# Redesigning an antibody against a glutaredoxin

The target is glutaredoxin from Candidatus Nanohalobia: MSEEIEVFTTPTCPYCTKIKKWLDENNHSYKEHNVGEDKEQAKRMIQRTGQRGVPQTFIGDETVLGFQPDKIEKAIQKEIES

The starting antibody Fv, numbered sequentially along each chain: VH: EVQLVESGPGLVKPSETLSLTCTVSRFTSYVDLWTWIRQPPGKGLEWIGGIDLIGDTYYSSWAKSRVTISVDTSKNQFSLKLSSVTAADTAVYYCARDALGGKKFTSYILLWGQGTLVTVSS VL: DIQMTQSPSSLSASVGDRVTITCQSIKSSDDLSVGWYQQKPGKAPKLLIYETNKLQSGVPSRFSGSGSGTDFTLTISSLQPEDFATYYCAGVESGSDGTTFGQGTKVEIK

Computed backbone of the complex, before any changes:
């Protein structure tokens, strides 16, 4: 079962840089969506979570708002176990 | 590098609609909020509302019945209409870019226009 | 709507003084943070502090912000001549509620 991690970011977001660094350091691959420039991904993010803020991390059906590495790790583990 | 400029009539008669346009040099992000703030002479700042580039609008509670904010991305403009104005609506009106970011999704109004005075007078 | 109450409404201070301005919300929330803005007469406001305690680029380090829950503070550690202005806090919850300004604090020369 593959995990799908998606990170929603903007170029001017310092915590977006931190979350990508944390994912890299913990060997989690991810797809990045620049929601400053990608209208359809911005729309999808906001419709799913009701939040305009970044970063947001989608892990399967789970979402983590902001820079919360502990919650991301828990969501990844939950996805692996299911 | 982003610039915002307000335009519109400086004088509006009571009961009429105040109509302002903000021209931006470019829209920067689909997740930013493009906002209107006003300041009556000698008084504090009052957030009116805003619009994102997806078209979702956000209004302060007093504004919901009287205010319409719209965006035209093809013209690099967003607009304010305030209906049924009275002298209490006399203010300097600012357009602004409200950026989101950070750990807690905090909003901050990074860039402001110069402001334009609108006087409501018969 | 969140209500932000700012105090004092005005203060007089001398150059070199430590100045503290407070901003209080009626509602406590982990999702509430505060921005601080400086406005000089005839000018648009300028962002000083975002996310409660983060210094905006180009703002002198004598400005600092703190707080959580319902109580937030802007501090100017050593007041300078260019700091005589009106200061606004602005409360922000995550999501779609927008920004609510306090009523402002005017800092005047003593």
């Amino acid at each position: 079962m593959s995990e799908e991690i998606e990170v929603f970011t903007t170029p001017t977001c310092p915590y977006c840089t931190k979350i990508k660094k944390w994912l890299d350091e913990n060997n989690h691959s991810y797809k990045e969506h620049n929601v400053g420039e990608d209208k359809e991904q911005a729309k999808r993010m906001i419709q799913r979570t009701g939040q305009r803020g970044v970063p947001q991390t989608f892990i399967g059906d789970e979402t983590v708002l902001g820079f919360q590495p502990d919650k991301i790790e828990k969501a990844i583990q939950k996805e692996i176990e299911s | 590098e982003v610039q915002l400029v307000e335009s519109g009539p400086g004088l509006v008669k009571p009961s009429e609609t105040l109509s302002l346009t903000c021209t931006v040099s470019r829209f920067t992000s689909y997740v930013d909020l493009w906002t209107w703030i006003r300041q009556p002479p000698g008084k504090g700042l009052e957030w009116i509302g805003g619009i994102d580039l997806i078209g979702d609008t956000y209004y302060s509670s007093w504004a919901k019945s009287r205010v319409t904010i719209s965006v035209d991305t093809s013209k690099n403009q967003f607009s304010l209409k305030l209906s049924s104005v009275t002298a209490a609506d006399t203010a300097v009106y600012y357009c602004a870019r409200d950026a989101l970011g950070g750990k807690k999704f905090t909003s901050y109004i990074l860039l402001w226009g110069q402001g334009t005075l609108v006087t409501v007078s018969s | 709507d969140i209500q932000m109450t700012q105090s004092p409404s005005s203060l007089s201070a001398s150059v070199g003084d430590r100045v503290t301005i407070t901003c209080q919300s009626i509602k406590s929330s982990d999702d509430l943070s505060v921005g601080w803005y400086q406005q000089k007469p005839g000018k648009a406001p300028k962002l000083l502090i975002y996310e409660t305690n983060k210094l905006q680029s180009g703002v002198p380090s004598r400005f600092s912000g703190s707080g959580s829950g319902t109580d937030f503070t802007l501090t100017i550690s050593s007041l300078q001549p260019e700091d005589f202005a009106t200061y606004y806090c602005a409360g922000v919850e995550s999501g779609s509620d927008g920004t609510t300004f306090g009523q402002g604090t005017k800092v005047e020369i003593k």

All structures and effects on binding described here come from a predictive model, not from laboratory measurement.

## Mutant 1

Heavy G102S and K103E make the modelled interaction much stronger. Where glycine only grazed the target, serine rests against target Y15 and hydrogen-bonds to its backbone. Glutamate keeps lysine's contact with Y15 but gives up target F67. Elsewhere, light D97 gains a salt bridge to target R52. The new bonds plausibly help, though neither change is isolated here. This mutant becomes the incumbent, the design on which further changes build.

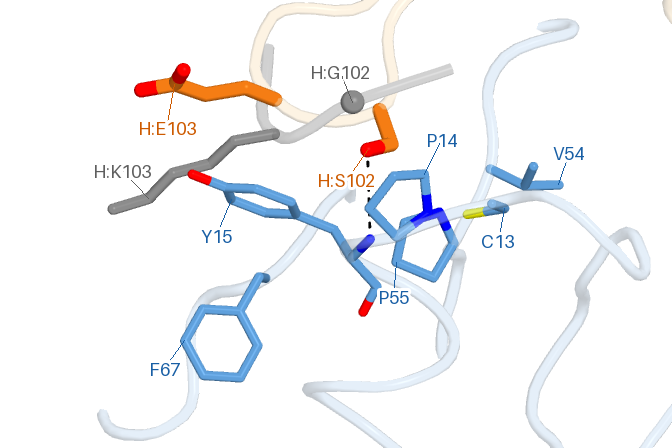
Heavy G102S and K103E beside target Y15 and F67, with old side chains gray, new ones orange and target residues blue. Dashes in these pictures mark polar contacts in a single prediction; a bond that most other predictions lack is treated as absent in the text.

## Mutant 2

Heavy L33E, S102F and F105Q are predicted to weaken binding greatly. Glutamate adds a salt bridge to target R52, but phenylalanine at 102 cannot make serine's hydrogen bond. Glutamine bonds to the backbone of target V54 while abandoning the old ring's contacts with target Q51, L65 and G66. These losses seem to outweigh the gains, and the incumbent stays.

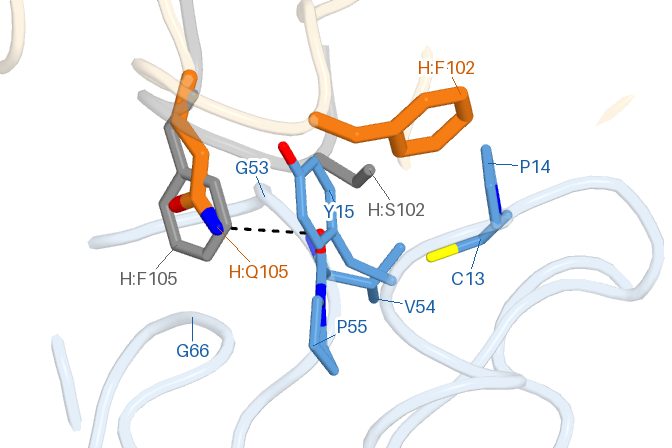
Heavy F105Q and S102F with target Y15, G53 and V54.

## Mutant 3

With heavy D56L, D98E and L100R, the antibody is more likely to bind, by the model. Arginine keeps leucine's contact with target G53 and adds a hydrogen bond to target Q51, which may offset its closeness to the positive target R52. Heavy L56 only brushes target I46, and heavy 98 has no consistent contact before or after. All three changes pass into the new incumbent, their separate contributions unknown.

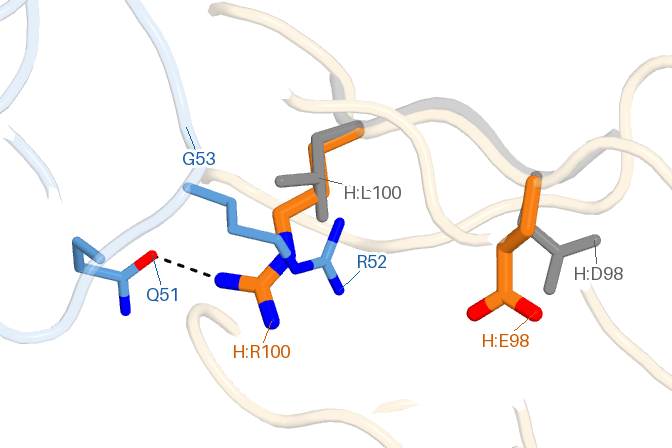
Heavy L100R and D98E with target Q51, R52 and G53.

## Mutant 4

Pairing heavy L53W with E103V is predicted to be strongly deleterious. Their own contacts look much as before: position 53 grazes target K39, and 103 lies against target Y15. However, heavy R100 and S102 lose their hydrogen bonds to target Q51 and Y15, suggesting an indirect disturbance of their loop, CDR-H3. Neither change is kept.

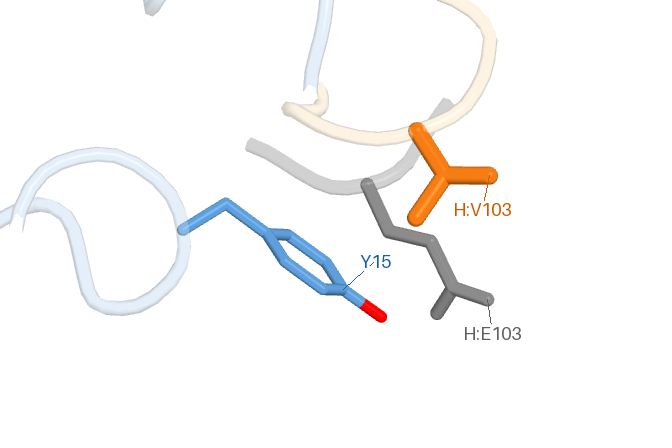
Heavy E103V beside target Y15.

## Mutant 5

The modelled interaction gets weaker with heavy Y30F, S102G and F105M. Phenylalanine preserves tyrosine's packing along target E37, D38 and K39. Glycine trades the bond to target Y15 for a backbone bond to target F67. Methionine covers less than the ring it replaces, missing target Q51, P55 and G66. Either of the last two changes could explain the decline, and the incumbent stands.

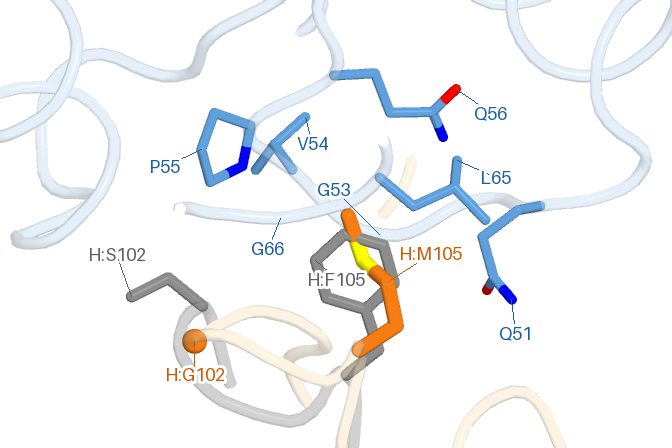
Heavy F105M and S102G with target V54, P55, L65 and G66.

## Mutant 6

Heavy L53V alone makes the antibody far less likely to bind, by the model. Leucine only skimmed target K39 and valine makes no lasting contact, so direct contacts do not explain so large an effect. Heavy S102 loses its bond to target Y15, and heavy F105 leaves target P55, hinting that leucine supports the surrounding loops. Leucine stays.

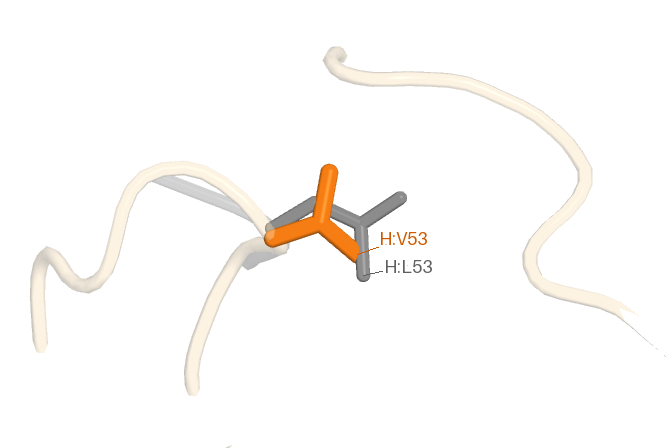
Heavy L53V, with no target residue near enough to draw.

## Mutant 7

Heavy S102R is predicted to weaken binding sharply. Arginine reaches target P14 and bonds to the backbone of target T12, but surrenders serine's hold on target Y15. The bond from heavy R100 to target Q51 also disappears. A long side chain apparently fits poorly where a short one already reaches the target backbone, and the change is dropped.

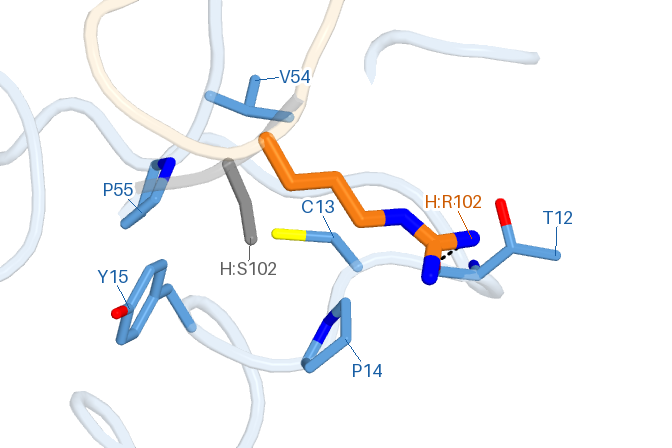
Heavy S102R near target T12, P14 and Y15.

## Mutant 8

On its own, the reversion heavy S102G is predicted to be deleterious. Glycine again bonds to the backbone of target F67 and has no hydroxyl to offer target Y15. This isolates a benefit of serine, which remains in the incumbent, and shows that glycine could be enough to explain mutant 5.

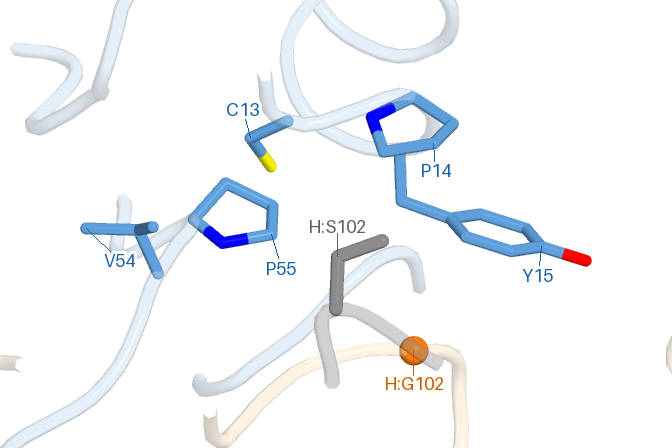
Heavy S102G near target P14, Y15 and V54.

## Mutant 9

Heavy Y58W and R100S leave the modelled interaction weaker. Position 58 swaps a glancing contact with target R52 for one with target G50. Serine, much shorter than arginine, loses the bond to target Q51 and hardly reaches target G53, while heavy S102 loses its bond too. Lost reach is a plausible cause, though tryptophan may contribute. Both changes are discarded.

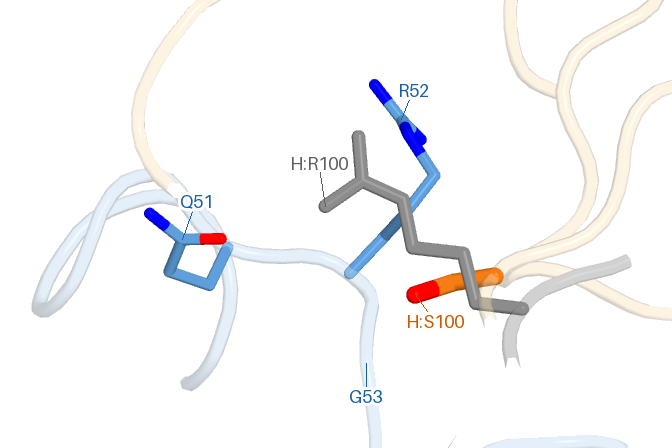
Heavy R100S with target Q51, R52 and G53.

## Mutant 10

Together, heavy L56V, S102V and E103L make binding far less likely, by the model. Two polar residues that lay against target Y15 become hydrophobic, and the serine hydroxyl is gone. The model cannot place this antibody reliably, so there are no new contacts to interpret. The incumbent is unchanged.

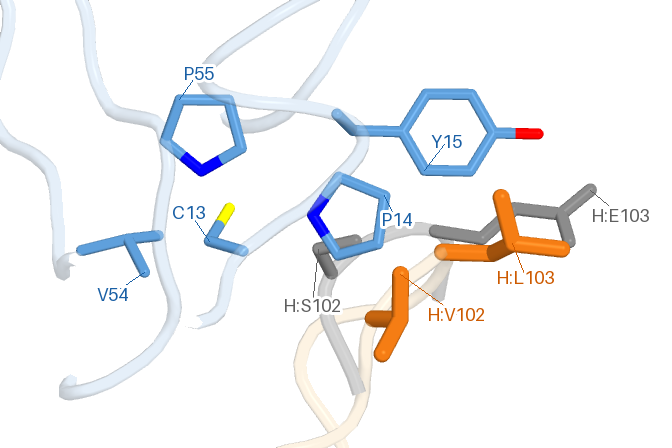
Heavy S102V and E103L with target P14, Y15 and V54.

## Mutant 11

The combination of heavy Y30D, L53P and G101K is predicted to be highly deleterious and is set aside. No trustworthy arrangement of the complex emerges, so explanations are speculative. Aspartate would bring negative charge to where tyrosine lay against the acidic target E37 and D38, and proline could distort CDR-H2.

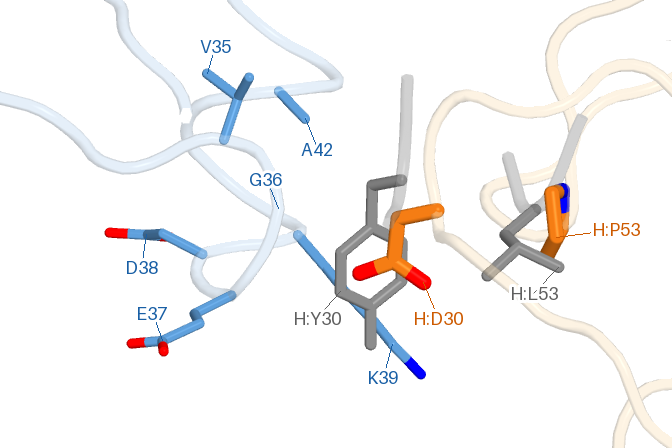
Heavy Y30D and L53P with target E37, D38 and K39.

## Mutant 12

With heavy Y30N and F105Y, the modelled interaction gets much weaker. Asparagine bonds to the backbone of target V35 and G36 but loses the packing on target E37 and D38. Tyrosine at 105 keeps most of phenylalanine's contacts and bonds to the backbone of target P55 and G66. Extra hydrogen bonds evidently guarantee nothing, perhaps because polar groups must shed water to form them. The incumbent holds.

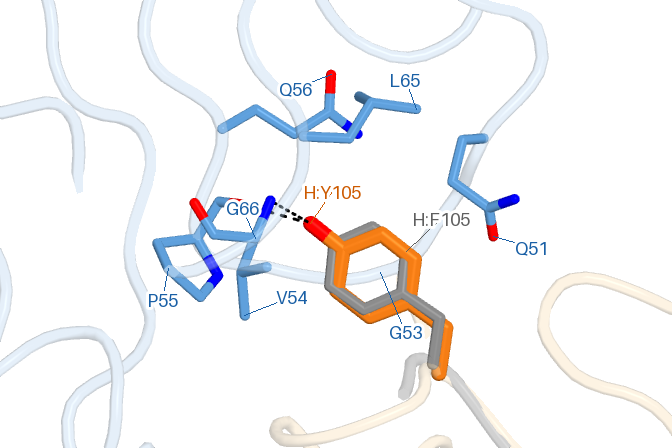
Heavy F105Y beside target V54, P55, L65 and G66.

## Mutant 13

Heavy D52I is predicted to strengthen binding. Aspartate only grazed target R52, and isoleucine lightly touches both it and target I46. Around R52, heavy S107 gains a hydrogen bond and heavy R100 gains packing, while heavy L33 loses its own. The benefit may therefore come from rearranged neighbours more than from direct contact. This mutant becomes the incumbent.

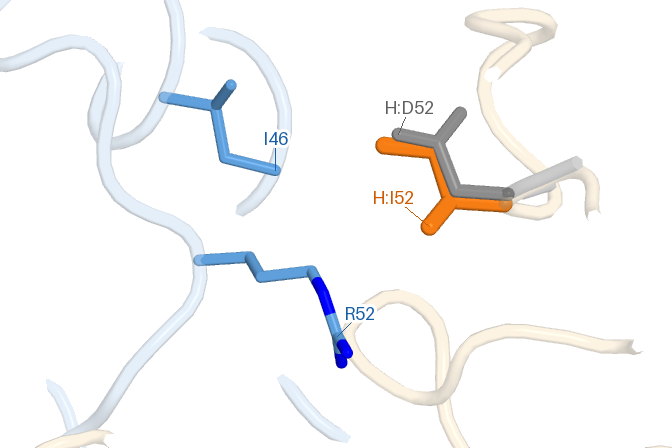
Heavy D52I with target I46 and R52.

## Mutant 14

An antibody carrying heavy D32Y, I54D and F105N is much less likely to bind, by the model. Tyrosine finds target T10 and G36, but aspartate loses isoleucine's packing on target K43 and I46. Asparagine gives up the ring's contacts with target G53, V54, L65 and G66. The antibody shifts on the target, plausibly because two hydrophobic anchors are gone. None of these changes is kept.

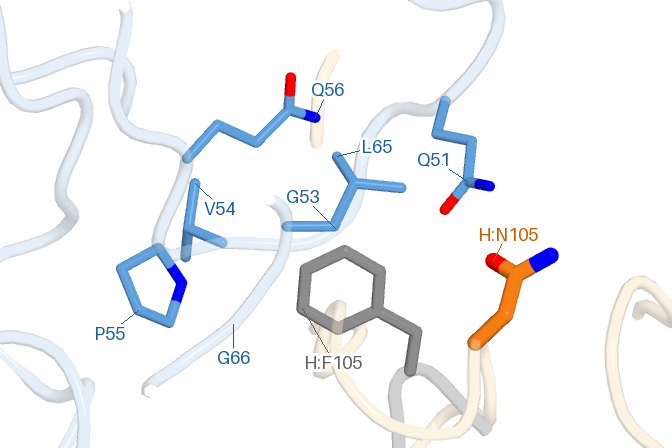
Heavy F105N with target Q51, V54, L65 and G66.

## Mutant 15

Heavy Y30R and light G95K are predicted to weaken binding substantially. Both positions keep their backbone hydrogen bonds, and lysine adds packing on target Q51 and L65. Arginine, despite its complementary charge, loses tyrosine's contacts with target E37 and D38. That loss may be responsible, though the changes are not tested separately. The incumbent remains.

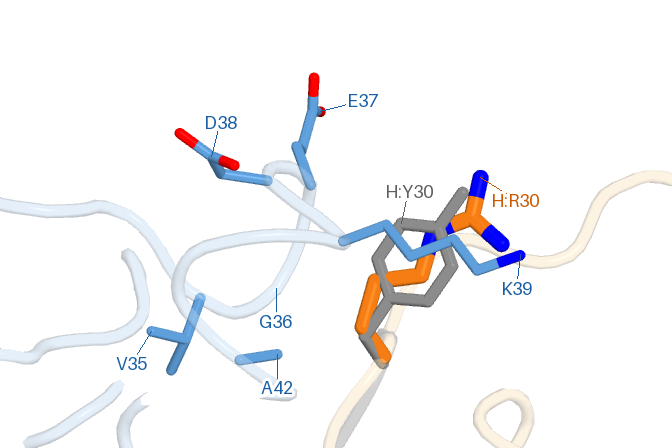
Heavy Y30R near target G36, E37, D38 and K39.

## The resulting design

The best design is mutant 13, which carries heavy D52I, D56L, D98E, L100R, G102S and K103E. Its interface is modelled with confidence, and it is predicted to bind much more strongly than the starting antibody.

Its sequence: VH: EVQLVESGPGLVKPSETLSLTCTVSRFTSYVDLWTWIRQPPGKGLEWIGGIILIGLTYYSSWAKSRVTISVDTSKNQFSLKLSSVTAADTAVYYCAREARGSEKFTSYILLWGQGTLVTVSS VL: DIQMTQSPSSLSASVGDRVTITCQSIKSSDDLSVGWYQQKPGKAPKLLIYETNKLQSGVPSRFSGSGSGTDFTLTISSLQPEDFATYYCAGVESGSDGTTFGQGTKVEIK

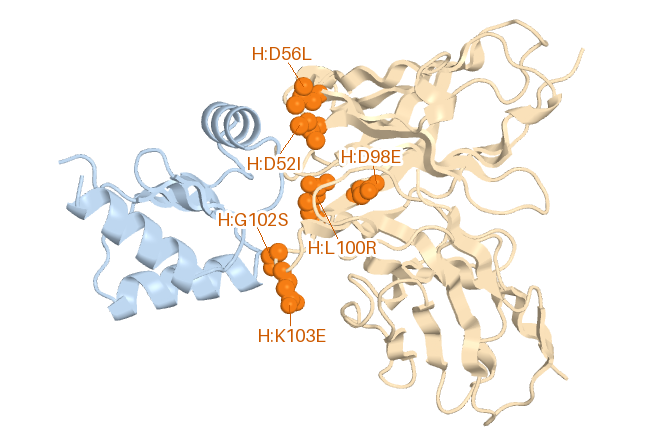
The final complex, with the target pale blue, the antibody pale orange and side chains that differ from the start as orange spheres.

## What this target wants from a binder

In CDR-H3, the predictions favor a small hydrogen-bonding residue at heavy 102, where serine meets the backbone of target Y15 and outperforms both glycine and arginine. They also favor heavy E103 beside Y15, a long hydrogen-bond donor at heavy 100 reaching target Q51, and phenylalanine at heavy 105 over target V54 and L65. Beyond that loop, they favor an aromatic ring at heavy 30 along target E37 to K39, and a hydrophobic residue at heavy 54 against the helix bearing target K43 and I46. Except at 102, these preferences rest on combined changes.

Target R52 is a hub, met by heavy V31, R100 and S107 and by the acidic light D97, yet nearby heavy 52 is predicted to do better as isoleucine than as aspartate.

The predictions argue against replacing heavy L53, however little it touches the target, against bulk at heavy 102, and against trading broad aromatic or hydrophobic packing for extra polar contacts.